A glycine, the one residue with no side chain, lay midway along the helical patch where this binder met its target, leaving an open spot among larger neighbours. The target was an ABM domain-containing protein from Bacteroidales (possibly just one domain of it), and the binder was a 90-residue helical minibinder. All structures and effects described here were predicted by computer rather than measured, so real binding may differ.

Target sequence: MIRLNVFVRVNETNREKAIEAAKELTACSLKEEGCIAYDTFESSTRRDVFMICETWQNAEVLAAHEKTAHFAQYVGIIQELAEMKLEKFEF

Starting binder: RRREIARLQGQAAVIIERMRRVALRNGIPRDVANAFAEQIKKLSAKSALRFFRLFVSIFREDFTRDDLREFIRLFRRVLALARRVDRLRQ

Modelled complex:
């Protein structure tokens, strides 16, 4: 399985739009085959940080996820609005 | 000036449409190609380059070698126009 922790740092002006894009990305991703877990979490102590946590069955389904229209659309939006930092773990 | 920005954006849009068609003829699904084109139009030059690199890293094996070369060449033209737009907005 593959675990992704995606940390997003966003200023107050862009925060609502970035979280809304992350929520839409979450909703679409949960419908994909091989998506084990997908959710967006706001930091309780740092208002300018939220995290997208993902678990994928294997590398093949993660590659398919990256090839979706919702990935292109919503990752494009978040990249413009915020800084993203990814941590990837295989297990 | 606003008129010059609009002219440059119009030139970029024509090239982005050509990029969309290259993606389509290489089997990239219509909704994906459309999403790519819409995002590239909206992004600053810096963000567009990051997004383009991500897109190519994901899809490079879907393109023939010649079409990938054309896709990259077209993007370089879009990037040059986007950089000019960014400078005019400073």
């Amino acid at each position: 399985m593959i675990r992704l922790n995606v940390f997003v740092r966003v200023n107050e002006t862009n925060r609502e739009k970035a979280i809304e894009a992350a929520k839409e990305l979450t909703a679409c991703s949960l419908k994909e085959e091989g998506c084990i877990a997908y959710d967006t979490f706001e930091s309780s102590t740092r208002r300018d940080v939220f995290m997208i946590c993902e678990t994928w069955q294997n590398a093949e389904v993660l590659a398919a996820h990256e090839k979706t229209a919702h990935f292109a659309q919503y990752v494009g939006i978040i990249q413009e609005l915020a800084e993203m930092k990814l941590e990837k773990f295989e297990f | 000036r606003r008129r010059e920005i609009a002219r440059l954006q119009g030139q970029a849009a024509v090239i982005i449409e050509r990029m969309r068609r290259v993606a389509l003829r290489n089997g990239i699904p219509r909704d994906v190609a459309n999403a790519f084109a819409e995002q590239i139009k909206k992004l600053s030059a810096k963000s567009a380059l990051r997004f383009f690199r991500l897109f190519v890293s994901i899809f490079r094996e879907d393109f023939t070698r010649d079409d990938l070369r054309e896709f990259i060449r077209l993007f370089r033209r879009v990037l040059a126009l986007a950089r000019r737009v960014d400078r005019l907005r400073q």

The glycine was the target's G76. The binder's second helix laid D31, V32 and Q39 along target residues T68, A69 and Q73, and L43, in the following loop, rested against the target's E80. The third helix spanned the site: S47 and R50 hydrogen-bonded to the target's E80 and Q79, F51 covered its A72 and G76, and L54, I58, F59 and D62 met its F71, E66 and K67. Each variant was made from, and compared with, the best design so far, called the current lead.

## Variant 1: A35N and S47H

Together, A35N and S47H were predicted to be very harmful. The binder's A35 had only grazed the target's A69, A72 and Q73, while S47 had hydrogen-bonded to its E80. With both side chains enlarged, the binder could not be placed reliably. Crowding was plausible, but either mutation could have been responsible.

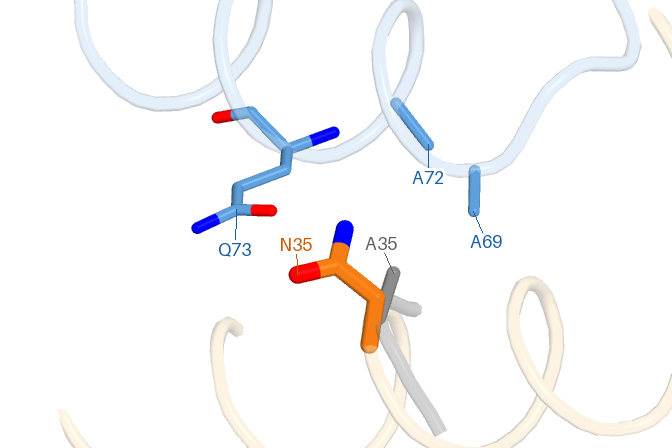
A35N beside target residues A69, A72 and Q73, with the old side chain in gray, the new one in orange and the target's residues in blue. In every panel, a dashed line is a polar contact in that particular model; some don't hold up in repeat predictions, and the text doesn't count them.

## Variant 2: S47R

S47R alone made predicted binding much weaker. Arginine might seem a natural partner for the target's acidic E80, yet replacing the serine left no dependable model of the complex. A short hydroxyl group probably fitted this spot better than a long, charged chain.

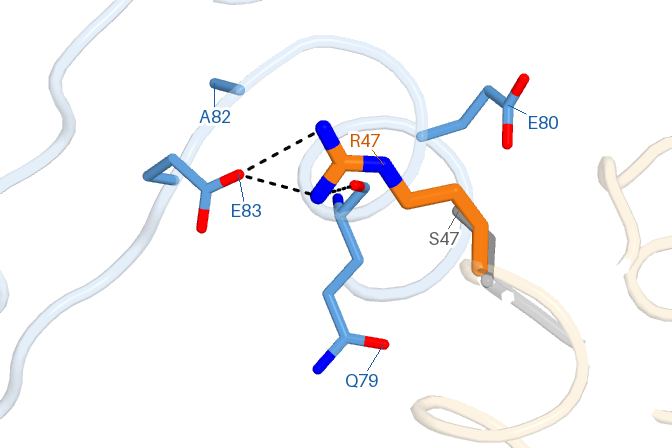
S47R with target residues Q79, E80, A82 and E83.

## Variant 3: L81A

L81A was predicted to be helpful, and this variant became the current lead. Position 81 lay in the binder's fourth helix, where neither leucine nor alanine kept any lasting contact with the target. The contacts therefore did not explain the gain.

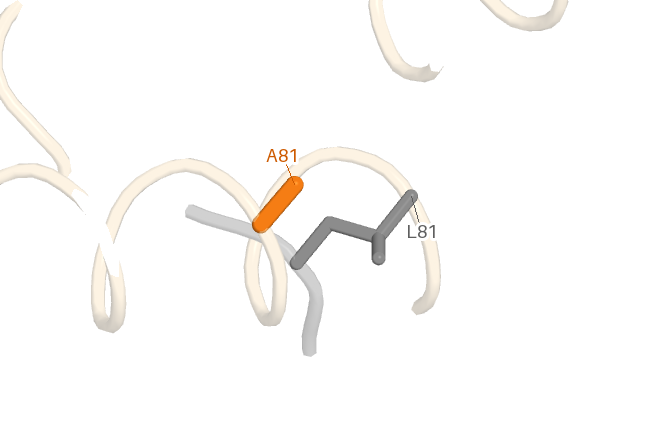
L81A, with no target residue near enough to be drawn.

## Variant 4: L54E

Predicted binding was far weaker with L54E. The leucine, in the third helix, had leaned on the target's F71, and with glutamate there was no trustworthy bound arrangement. Setting a carboxylate against a phenyl ring likely sacrificed a hydrophobic contact while partly cutting the charge off from water.

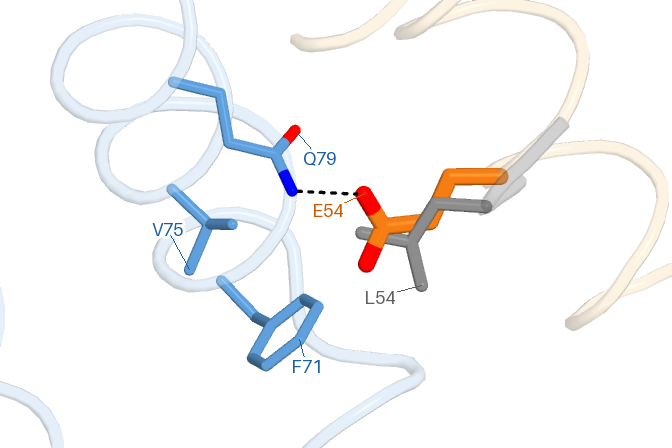
L54E near the target's F71, V75 and Q79.

## Variant 5: Q39F

Q39F was predicted to be strongly harmful. The binder's glutamine had lain against the target's Q73, one flexible polar side chain beside another. Phenylalanine left the binder's position uncertain, perhaps because a rigid, nonpolar ring could not adapt to that surface.

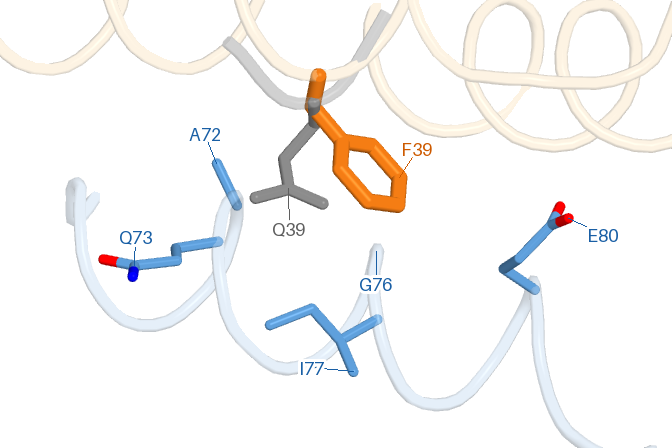
Q39F among target residues A72, Q73, G76, I77 and E80.

## Variant 6: R50K

R50K gave stronger predicted binding and was carried forward. In the third helix, arginine had donated a hydrogen bond to the backbone of the target's Q79, whereas lysine formed a salt bridge with its E83. The positive charge was preserved but now had an acidic partner, which may have helped in this design.

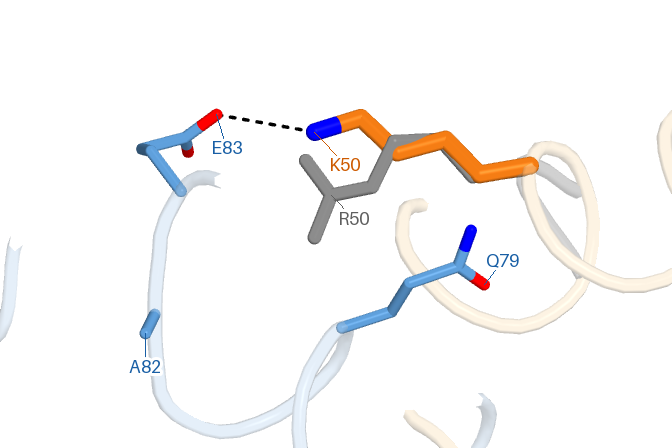
R50K with the target's Q79, A82 and E83.

## Variant 7: Q39R and S47N

The pair Q39R and S47N was predicted to be harmful. R39 left the target's Q73 for G76 and I77 and formed a salt bridge with E80, while N47 still touched E80 but lacked serine's hydrogen bond. The binder's K50 gained a bond to the target's Q79 backbone, but S44 lost the hydrogen bonds it had been making to E80, and L54 came away from F71. These losses apparently outweighed the gains, though the two mutations could not be judged separately.

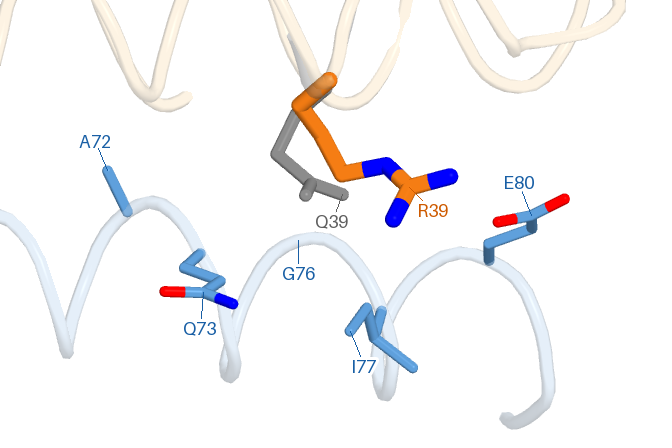
Q39R alongside target residues A72, Q73, G76, I77 and E80.

## Variant 8: D62L

With D62L, predicted binding became much weaker. The aspartate, late in the third helix, had formed a salt bridge with the target's K67. Leucine could offer no opposing charge, and no convincing complex emerged, suggesting that this ion pair helped secure one end of the interface.

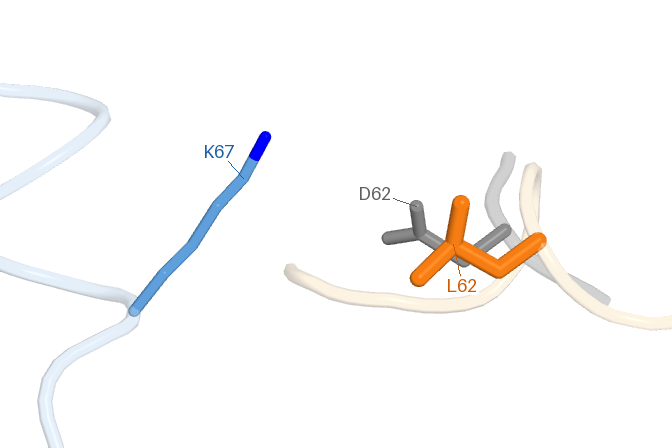
D62L next to the target's K67.

## Variant 9: L43M

The loop mutation L43M was predicted to be helpful and joined the current lead. Leucine had rested on the target's E80, whereas methionine reached G76. Its unbranched, flexible chain may have settled better into the space over the glycine. The gain came even though the binder's S44 lost its side-chain hydrogen bond to E80.

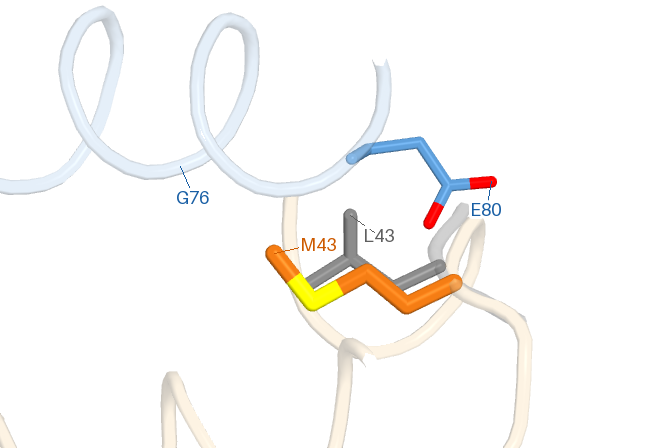
L43M with target residues G76 and E80.

## Variant 10: S44R

S44R was predicted to be harmless but no improvement, so it was not kept. This loop position retained its backbone hydrogen bond to the target's E80, and arginine added a salt bridge to the same residue. Exposed ion pairs often yield little, since water already satisfies both charges, and that may have applied here.

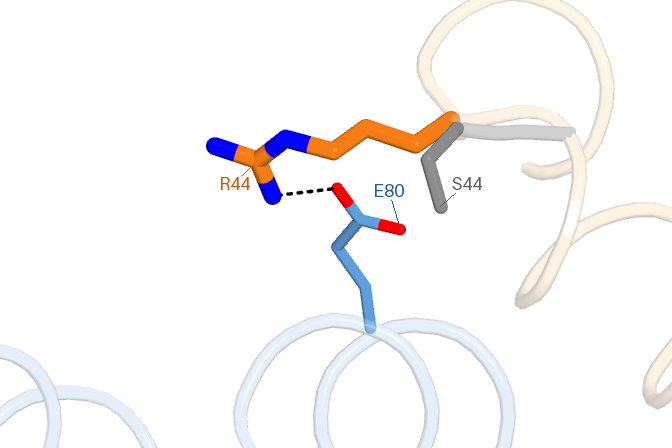
S44R beside the target's E80.

## Variant 11: I40L and F51Y

Predicted binding was stronger with I40L and F51Y, and both were carried forward. Position 40, in the second helix, had no persistent target contact before or after. Y51 kept a ring over the target's A72 and G76, added a hydrogen bond to the A72 backbone, and bonded through its own backbone to Q79. The binder's A35 also shifted from the target's A69 to Q73. The tyrosine hydroxyl was an appealing explanation, but neither mutation was tested alone.

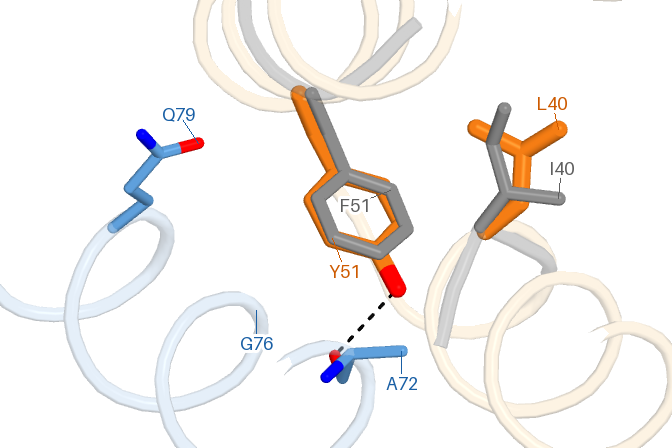
F51Y and I40L, with target residues A72, G76 and Q79.

## Variant 12: M43Y

M43Y was predicted to be very harmful. In the current lead, methionine touched both G76 and E80 of the target. Tyrosine kept those contacts and hydrogen-bonded to the G76 backbone, and the binder's K50 gained contact with Q79. However, the binder's S44 lost its backbone bond to E80, and L54 parted from the target's F71. The bulky ring may have made room for itself at the expense of the wider fit.

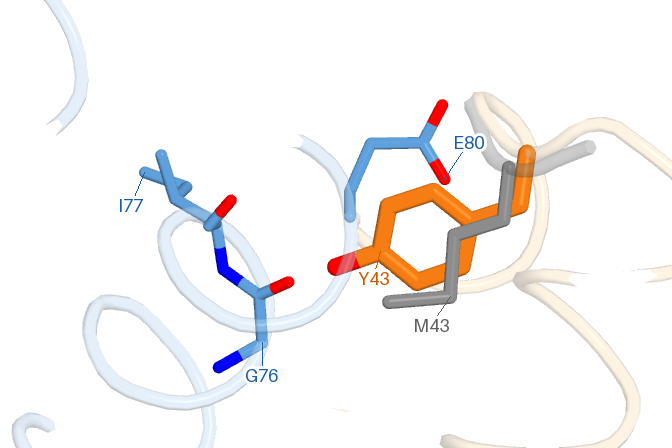
M43Y near the target's G76, I77 and E80.

## Variant 13: K50R

The reversal K50R left predicted binding about the same, and lysine stayed. Arginine gave up the salt bridge with the target's E83 and recovered the hydrogen bond to its Q79 backbone. Lysine's earlier advantage thus seemed to depend on the surrounding sequence, which had since changed.

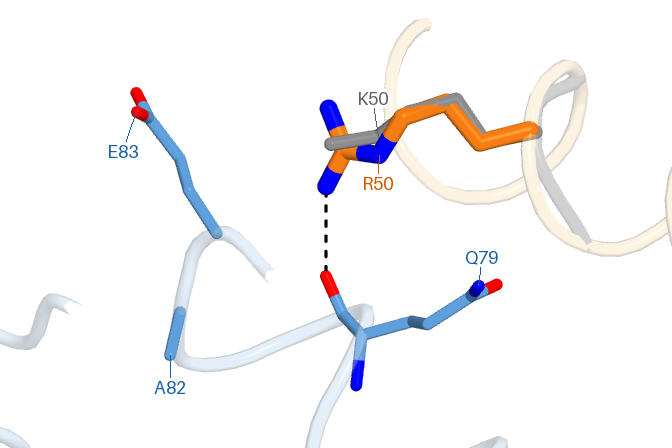
K50R with target residues Q79, A82 and E83.

## Variant 14: K50Y and F59Q

Combining K50Y with F59Q made predicted binding far weaker. The binder's K50 had paired with the target's E83, and F59 had lain against its K67. Removing a charge and an aromatic surface from opposite ends of the site left no reliable complex, and the share of each mutation remained unknown.

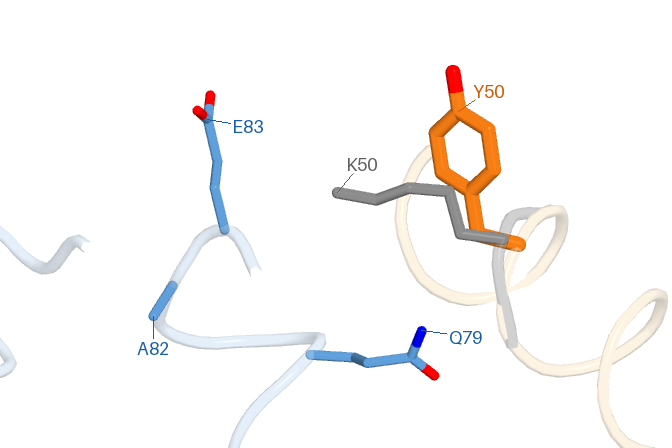
K50Y beside the target's Q79, A82 and E83.

## Variant 15: S47R

S47R, now made in the current lead, was again predicted to be harmful, though less severely than before. Serine had hydrogen-bonded to the target's E80 and to the backbone of Q79. Arginine still touched E80 but traded those bonds for one to the target's A82 backbone and a salt bridge with E83. Reaching farther apparently did not repay the loss of serine's close bonds.

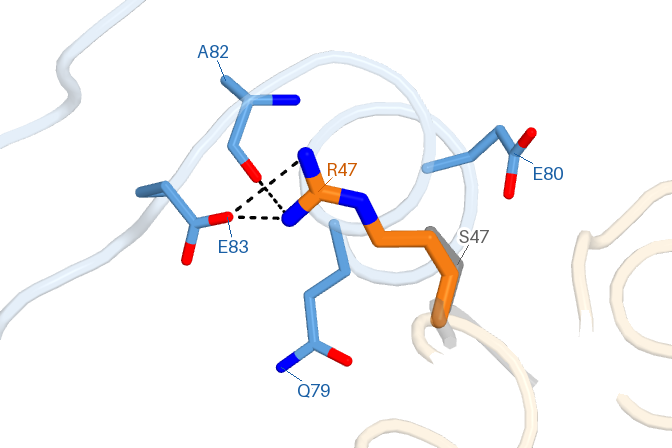
S47R among target residues Q79, E80, A82 and E83.

## Variant 16: V32A and M43L

V32A with M43L was predicted to be highly harmful. The binder's V32 had covered the target's T68 and A69, and M43 its G76 and E80. Afterwards, the binder had no well-defined place on the target. Leucine had already fared worse than methionine at position 43, and trimming the valine may have added to the cost, but that effect was not isolated.

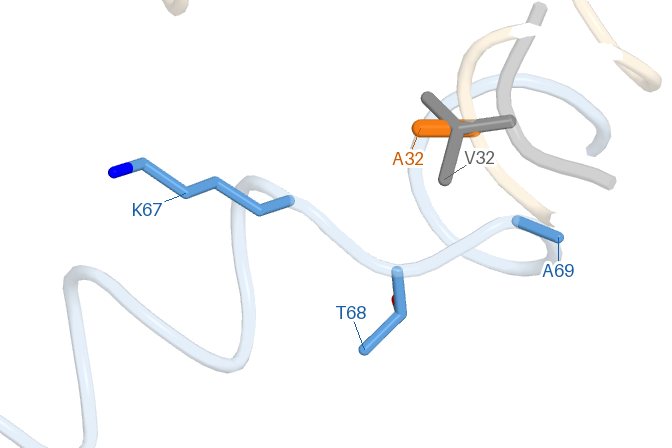
V32A with the target's K67, T68 and A69.

## Variant 17: D31Y

D31Y led to much weaker predicted binding. The aspartate, early in the second helix, had sat against the target's A69 without forming a salt bridge. The variant could not be modelled on the target with confidence, possibly because tyrosine was too large for this edge of the interface.

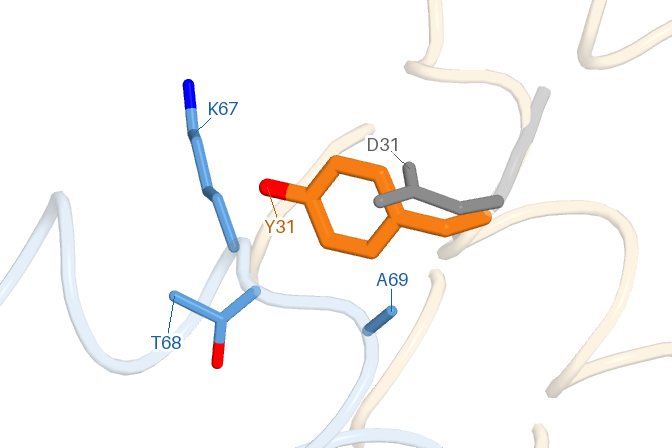
D31Y laid onto the earlier design's pose, with target residues K67, T68 and A69.

## Variant 18: V22I

V22I was predicted to be neutral and was not adopted. Neither side chain, in the binder's first helix, made sustained contact with the target. The salt bridge between the binder's K50 and the target's E83 disappeared without evident cost, another hint that this pairing was dispensable.

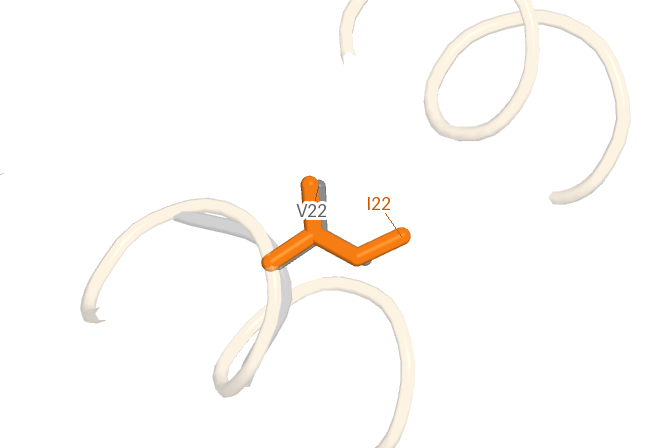
V22I, with no target residue close enough to be shown.

## Variant 19: D31S

Predicted binding was essentially unchanged by D31S, so the current lead kept aspartate. Serine only brushed the target's A69, against which aspartate had rested. Since losing the charge was harmless in the prediction, the trouble with tyrosine here was more likely its bulk.

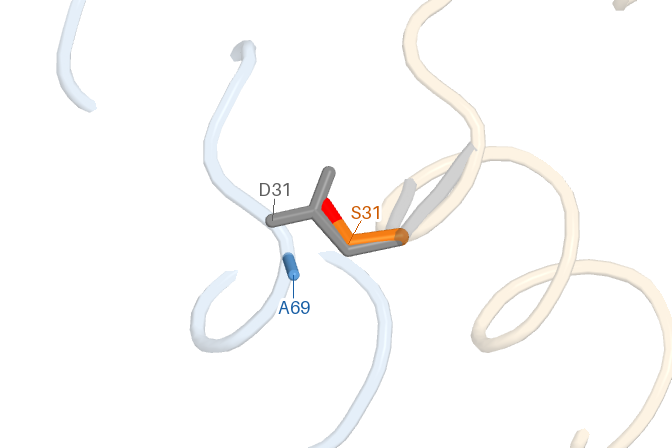
D31S next to the target's A69.

## The final design

The best design overall was variant 11, which carried I40L, L43M, R50K, F51Y and L81A. Its predicted binding was much stronger than that of the starting binder, and its interface was modelled with confidence.

Final sequence: RRREIARLQGQAAVIIERMRRVALRNGIPRDVANAFAEQLKKMSAKSALKYFRLFVSIFREDFTRDDLREFIRLFRRVLAAARRVDRLRQ

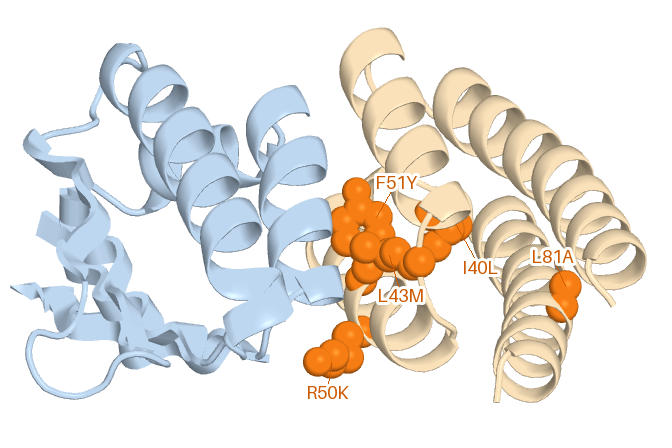
The whole final complex, with the target in pale blue, the binder in pale orange and the side chains that differ from the start as orange spheres.

## What this target wants from a binder

At the centre of the site, the predictions favored covering the target's G76 with a flexible methionine at binder position 43 and an aromatic ring at 51, where tyrosine, introduced together with L40, also bonded to the target's A72 backbone. Around the target's Q79 and E80, they favored a small hydrogen-bonding serine at 47 and an intact backbone bond from 44. Position 50, near the target's E83, ultimately accepted either lysine or arginine.

Toward the other end, the predictions favored a hydrophobic leucine at binder position 54 against the target's F71 and an acidic residue at 62 opposite its K67. Glutamine at 39 and a small side chain at 31 suited the second helix. The binder's V32, I58 and F59 supplied further nonpolar contacts, though none was tested alone.

The changes to avoid, by these predictions, were aromatic rings at 31, 39 or 43, arginine at 47, a negative charge at 54 and loss of the charge at 62. An extra salt bridge or hydrogen bond was no guarantee of stronger predicted binding, especially when existing contacts were lost along the way.